Antibody mutations against a ThiS family protein

A tyrosine on a strand of the ThiS family protein from Ruegeria arenilitoris lay in the midst of the site bound by this antibody Fv. Around it were a histidine, a tryptophan, a methionine and several glutamates. All structures and binding effects described here were predictions from modelled interfaces, not measurements.

Target: MVEVHLWSGLRSLTGGREVVEIQAETTGELLRELVRLHPQLQAPIDAGVSVAVNGRIIAAGLSEPIPEGAEVYLMQRLRGG

Starting antibody: VH: QVQLVQSGAEVKKPGSSVKVSCKASGGNFSISRLSWVRQAPGQGLEWMGWIILMLDSENYAQKFQGRVIITADESSNTAYMELNSLKSEDTAVYYCAKRGYGPDSSGRSYSIRALAIWGQGTMVTVSS VL: DIVLTQTPLSLPVSLGDQASISCRSSQSHVDSNGNDLLHWYLQKPGQSPKLLIYKASNRASGVPDRFSGSGSGTDFTLKISRVEAEDLGVYFCSQSDKYYRVTFGAGTKLELK

Computed backbone of the complex, before any changes:
Amino acid sequence: MVEVHLWSGLRSLTGGREVVEIQAETTGELLRELVRLHPQLQAPIDAGVSVAVNGRIIAAGLSEPIPEGAEVYLMQRLRGG
Amino acid sequence: QVQLVQSGAEVKKPGSSVKVSCKASGGNFSISRLSWVRQAPGQGLEWMGWIILMLDSENYAQKFQGRVIITADESSNTAYMELNSLKSEDTAVYYCAKRGYGPDSSGRSYSIRALAIWGQGTMVTVSS
Amino acid sequence: DIVLTQTPLSLPVSLGDQASISCRSSQSHVDSNGNDLLHWYLQKPGQSPKLLIYKASNRASGVPDRFSGSGSGTDFTLKISRVEAEDLGVYFCSQSDKYYRVTFGAGTKLELK
Repeated sequence: MVEVHLWSGLRSLTGGREVVEIQAETTGELLRELVRLHPQLQAPIDAGVSVAVNGRIIAAGLSEPIPEGAEVYLMQRLRGG
Repeated sequence: QVQLVQSGAEVKKPGSSVKVSCKASGGNFSISRLSWVRQAPGQGLEWMGWIILMLDSENYAQKFQGRVIITADESSNTAYMELNSLKSEDTAVYYCAKRGYGPDSSGRSYSIRALAIWGQGTMVTVSS
Repeated sequence: DIVLTQTPLSLPVSLGDQASISCRSSQSHVDSNGNDLLHWYLQKPGQSPKLLIYKASNRASGVPDRFSGSGSGTDFTLKISRVEAEDLGVYFCSQSDKYYRVTFGAGTKLELK
């Protein structure tokens, strides 16, 4: 079980929740479970997100591992290049 | 490892404001929770609030709600704590602190949910 | 709102003594995996606090094994098996809630008799 912290712009899409508890072992599983529990998150996720796990931004793979009890941040993807 | 370096000591008059800076080096500060904690001379520790810049999220202790503003600047890797309407009771050392990572007793690396990394502190004296 | 009660507030010791410090919380707070969100810090004079124990019983990096934390729910204990001069200072317990808000105990001063 991990706690996924959502950026402020997503709160209206999760009933006002800032944190969602997810059982997931990979980034792909995490994103799928987020959408399963909160279908309105599909559009922001399709638009692009970054995932940070325990203070580190994770490479853009769907198979990246998420340790048990990790602090996960779902961030709006910011691109300068 | 992340280091937190704070701005220098300040002497302020009652009714004014103070803004203390906390610059991080050795890590991406904007994607972690940073807290501010103060300690009056000879007293205990008092949590003031936290910020997570990349989530546009903050939380303040009720005692400071309305008087404290915590901000951060990603480009300079610096957080700020502004305390308004200063009183003599606000004389304290102000610390920034954040979570870190480290092995538990079993040797595995985990996120430490406690405040593992502390700045050196900034003395703010409020006197007329 | 969490209230943490530390006892004793002052603990005079001789070097080599065993020391025991209690922290009682008004509320139980655990993470999603059931770990108690109770932590211990040591602050030496003129220094920033240093994390000793996190999640009730886990020693932070570099903390000697003479320090041990125990307890669950609302009752927690920090023990030092043999006090050394470098252990003198003020010990704080701390608890965070589900919104990551933090409360500190009033502190226990470990000092020489």

Numbering runs sequentially along each chain. Antibody residues are marked heavy or light, and unmarked residues belong to the target.

That tyrosine, Y73, initially met heavy I52 and heavy L55 of CDR-H2, while M75 met heavy I31 and heavy M54. Heavy R33 and heavy R99 formed salt bridges with E71. Each variant was built on the incumbent, the best design so far, and compared with it.

Heavy R99G + heavy Y110H, both in CDR-H3, was predicted to bind better and became the incumbent. The glycine gave up the arginine's salt bridge to E71, while the histidine reached G69, where the tyrosine had made no lasting contact. That bridge was apparently dispensable, though neither mutation could be credited separately.

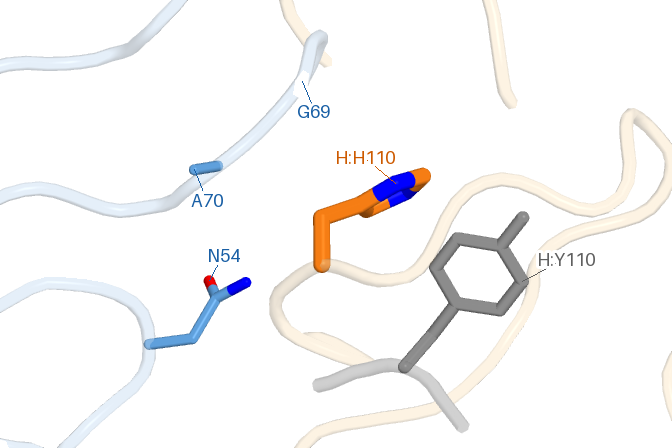
Heavy Y110H near target N54, G69 and A70, with the old binder laid onto the new pose, the old side chain gray, the new one orange and target residues blue. Only one of the repeated predictions is pictured each time, with dashes for its possible hydrogen bonds; the text counts only contacts that most of the models share.

With heavy R33H + heavy L55M, the modelled interface deteriorated sharply. Heavy R33 in CDR-H1 had paired with E71, and heavy L55 had rested against H5, W7 and Y73 while sharing a backbone hydrogen bond with S8. The variant could not be placed reliably, leaving its contacts unknown. Histidine is shorter than arginine and usually uncharged, and methionine lacks leucine's branch, so either might have been responsible.

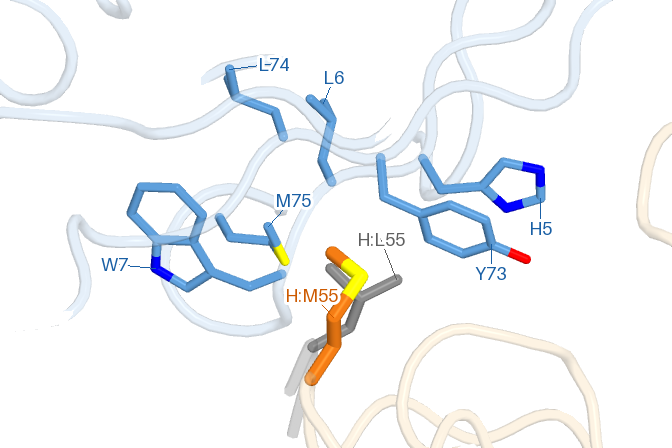
Heavy L55M beside target H5, W7, Y73 and M75.

Heavy S109T + light Y99H was predicted to be helpful, and both mutations were carried forward. The CDR-H3 threonine kept the serine's backbone hydrogen bond to N54, the CDR-L3 histidine merely grazed E18, and heavy I31 gained contact with Y73. Threonine's branch may have steadied the loop, but these small changes did not clearly explain the gain.

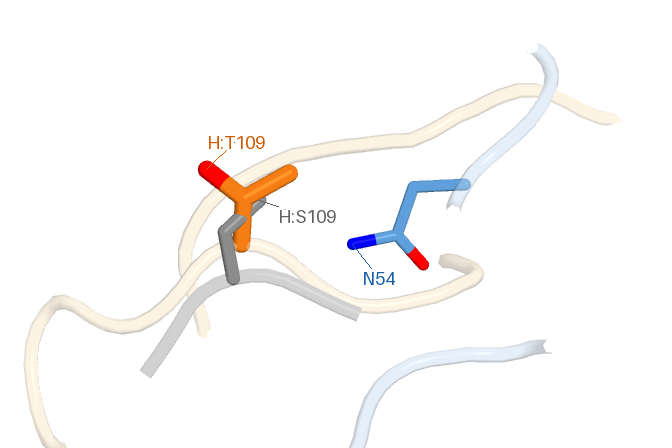
Heavy S109T beside target N54.

Heavy T109K + light S32Y was predicted to leave binding about the same, so the incumbent stayed. The lysine preserved the backbone bond to N54 but brought positive charge near R56. The CDR-L1 tyrosine lay against E3 and E21, which serine had only brushed. Heavy L53 gained a backbone hydrogen bond to R79, and heavy I31 lost Y73. Gains and costs may have cancelled.

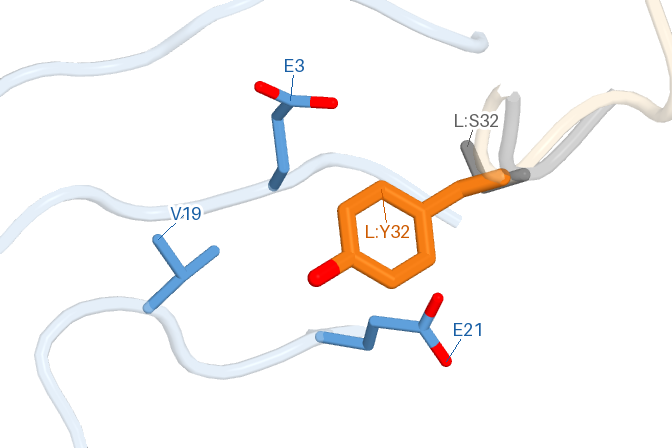
Light S32Y near target E3, V19 and E21.

Heavy Y101E was predicted to weaken binding greatly. This CDR-H3 tyrosine had covered N54, G55 and E71 and hydrogen-bonded to E71, whereas glutamate touched only N54. Heavy H110 also lost its hold on G69, and new contacts from heavy S111 and light N33 did not compensate. Replacing a broad ring and hydrogen-bond donor with an acid probably suited the acidic E71 poorly.

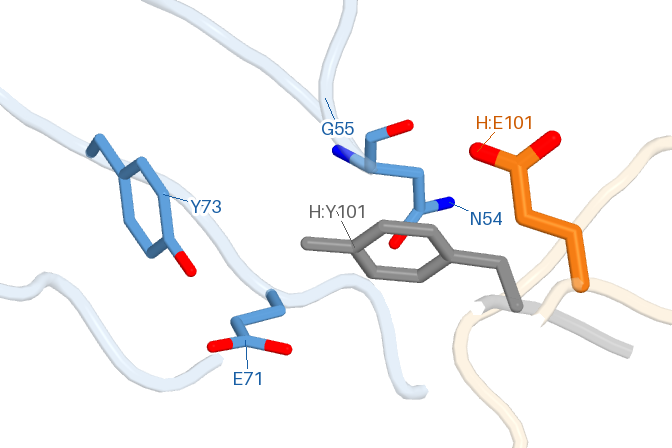
Heavy Y101E among target N54, G55, E71 and Y73.

The modelled interface improved with heavy M54A, which joined the incumbent. Alanine touched M75 just as methionine had, so the contacts alone did not explain the benefit. Perhaps a methyl group sufficed here, without the crowding or the cost of ordering a long, flexible side chain.

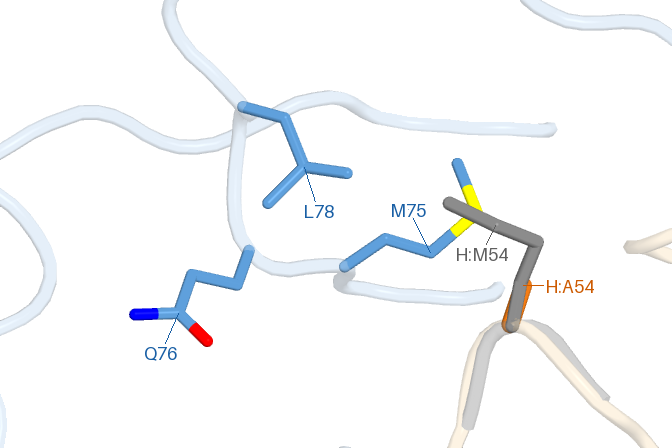
Heavy M54A near target M75, Q76 and L78.

Light N33L, in CDR-L1, was predicted to be harmless but no better, and was not kept. Leucine settled against G69, which asparagine had only skimmed. Extra nonpolar contact with this loop seemed to be worth little.

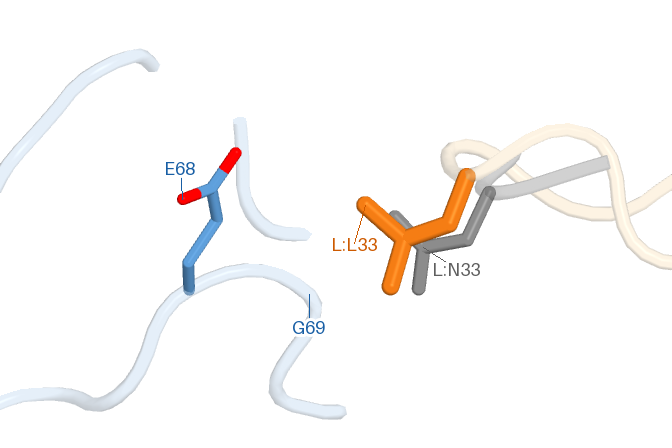
Light N33L beside target E68 and G69.

Heavy I52V + light N33L made no appreciable difference to predicted binding, and the incumbent remained. The smaller valine still reached Y73, and the leucine met E68 and G69. Heavy R33 traded its E71 salt bridge for hydrogen bonds to H5 and Y73, suggesting that this arginine could use more than one polar partner.

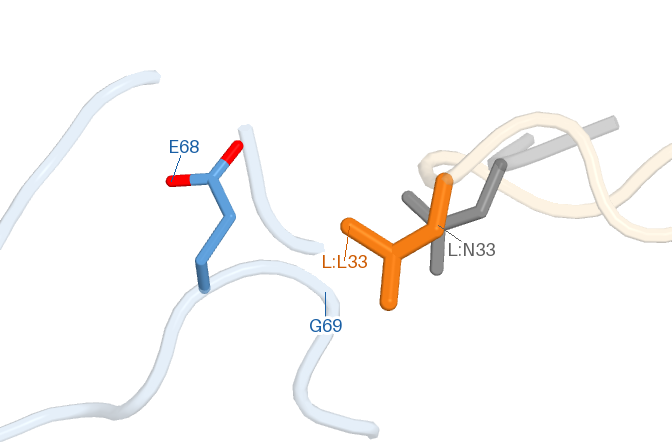
Light N33L with target E68 and G69.

Heavy I31F + light N33L was predicted to bind much worse. In CDR-H1, isoleucine had fitted against G55, R56, Y73 and M75. Phenylalanine retained Y73 and M75 but exchanged G55 and R56 for I57. The leucine again met E68 and G69, and heavy R108 gained a salt bridge to E68. Since light N33L alone had been neutral, the likely cause was a ring too bulky for the isoleucine's place.

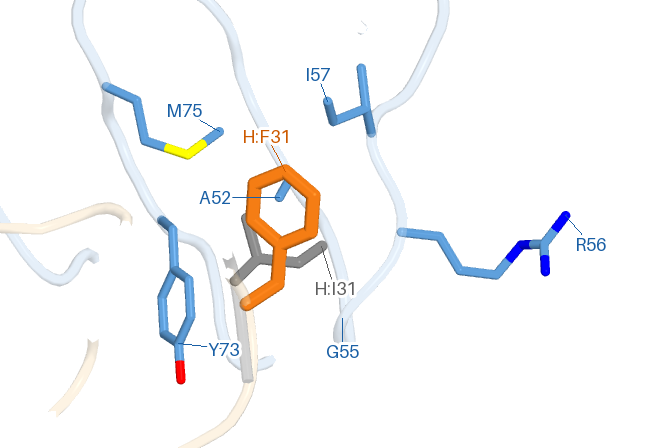
Heavy I31F among target G55, R56, I57, Y73 and M75.

Heavy L55Q + heavy Y101H was predicted to be very harmful. Glutamine kept the leucine's neighbours and hydrogen-bonded to the backbone of H5 and L74, but the backbone bond to S8 vanished, as did heavy D56's bonds to S8. Histidine hydrogen-bonded to N54 and E71 but no longer covered G55. The new polar bonds probably could not repay these losses, though the blame could not be divided.

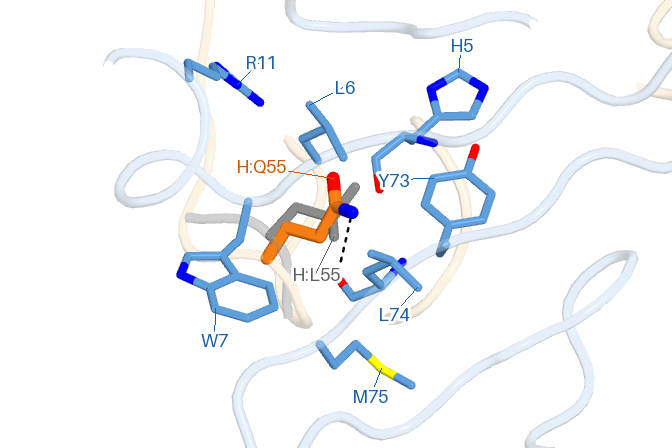
Heavy L55Q near target H5, W7, Y73 and L74.

For heavy A54G + heavy D56N, the modelled interface deteriorated markedly. Glycine lost M75, and asparagine held S8 only through backbone bonds, without the aspartate's side-chain bond. Heavy L55 left H5, heavy I31 left R56 and heavy R33 lost its salt bridge, although other contacts formed. A more flexible CDR-H2, a poorer grip on S8, or both may have shifted the fit.

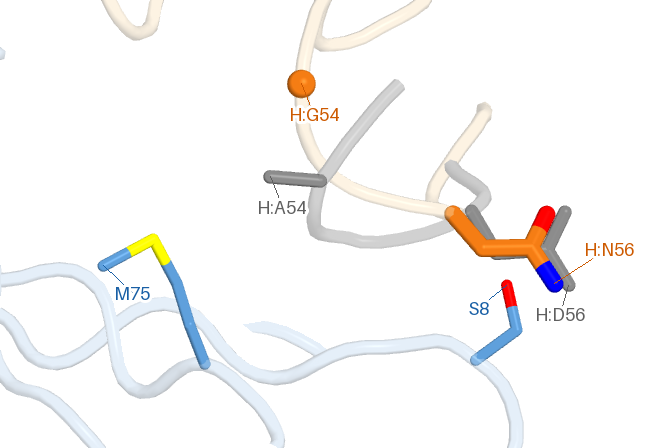
Heavy A54G and heavy D56N with target S8 and M75.

Light H99S was predicted to have essentially no effect and was not adopted. Neither histidine nor serine made lasting contact with the target in this comparison, which probably explained the tolerance.

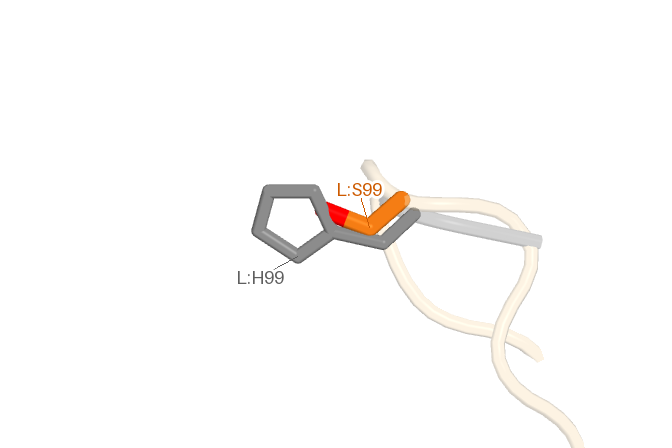
Light H99S, with no target residue close enough to draw.

Heavy L55F was predicted to weaken binding severely. Phenylalanine kept W7 and Y73 and reached L6 and M75, but lost H5 and the backbone bond to S8. Heavy A54 came off M75, and heavy I31 came off G55 and R56. The larger ring seemed to displace its neighbours, so being hydrophobic was not enough here.

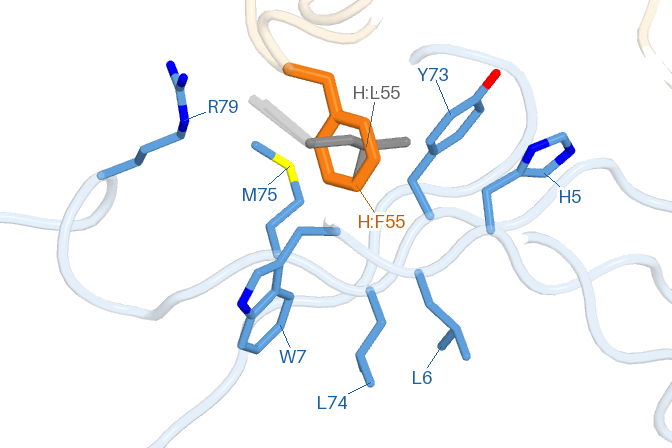
Heavy L55F among target H5, L6, W7, Y73 and M75.

Heavy S57G + heavy S111K was predicted to bind far worse. Glycine removed the CDR-H2 serine's hydrogen bond to R11. The CDR-H3 lysine added a salt bridge to E71, which serine had simply touched, but heavy H110 lost G69. Either mutation could have done the damage, and the extra charge pair did not rescue the variant.

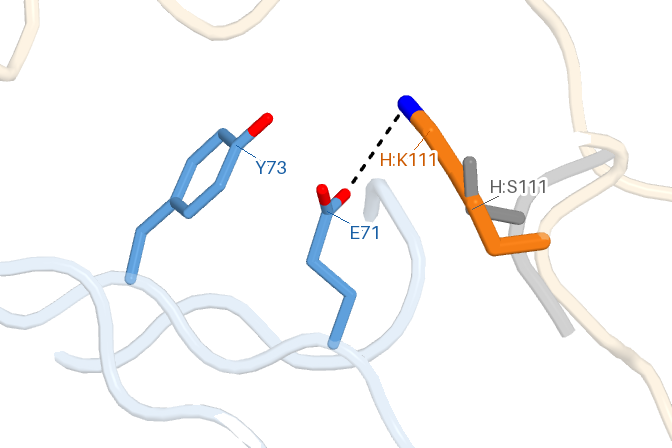
Heavy S111K beside target E71 and Y73.

Heavy L55F + heavy D56E was predicted to be strongly harmful. The ring contacted H5, L6, W7, Y73 and M75 but again lacked the backbone bond to S8, and heavy A54 again lost M75. The longer glutamate kept none of the aspartate's bonds to S8. Because heavy L55F was already damaging alone, the glutamate's own cost remained uncertain.

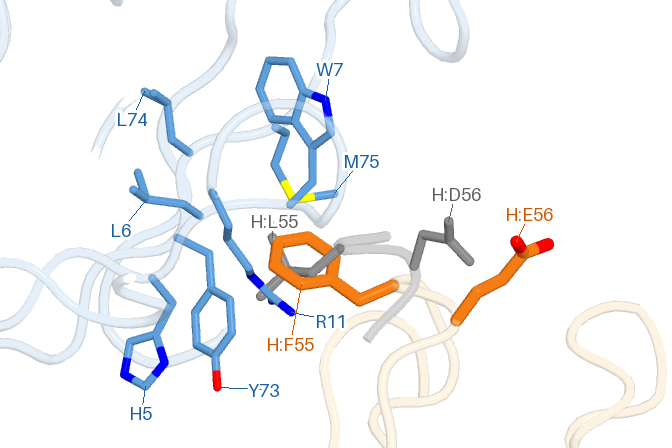
Heavy L55F and heavy D56E near target H5, W7, R11, Y73 and M75.

The best design overall carried heavy M54A + heavy R99G + heavy S109T + heavy Y110H + light Y99H. It was predicted to bind far better than the starting antibody, with a confidently modelled interface.

Final antibody: VH: QVQLVQSGAEVKKPGSSVKVSCKASGGNFSISRLSWVRQAPGQGLEWMGWIILALDSENYAQKFQGRVIITADESSNTAYMELNSLKSEDTAVYYCAKGGYGPDSSGRTHSIRALAIWGQGTMVTVSS VL: DIVLTQTPLSLPVSLGDQASISCRSSQSHVDSNGNDLLHWYLQKPGQSPKLLIYKASNRASGVPDRFSGSGSGTDFTLKISRVEAEDLGVYFCSQSDKHYRVTFGAGTKLELK

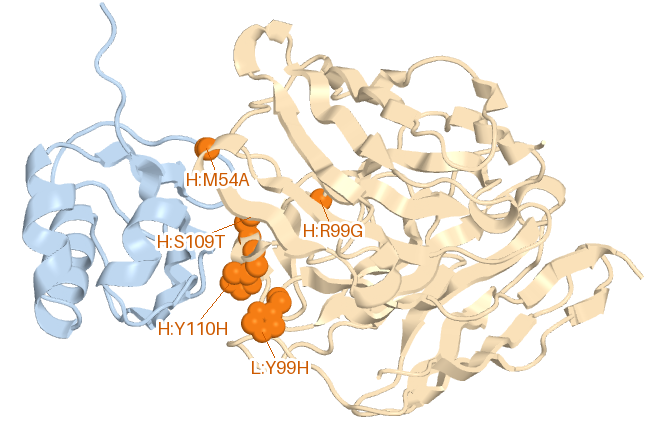
The final complex, with the target pale blue, the antibody pale orange and side chains that differ from the start as orange spheres.

For this target, the predictions favored moderately sized aliphatic side chains over the H5, W7, Y73 and M75 surface: isoleucine at heavy 31, leucine at heavy 55, isoleucine or valine at heavy 52, and a small alanine at heavy 54. They favored keeping heavy D56 and heavy S57 as polar partners for S8 and R11, and heavy R33 near E71, although these were only changed alongside other mutations. In CDR-H3, they favored tyrosine at heavy 101 across N54, G55 and E71, with heavy G99, heavy T109 and heavy H110 retained. Light 33 and light 99 tolerated the changes tried. The things to avoid were phenylalanine at heavy 31 or heavy 55, an acid at heavy 101, and changes that disturbed the hydrogen bonds between CDR-H2 and S8.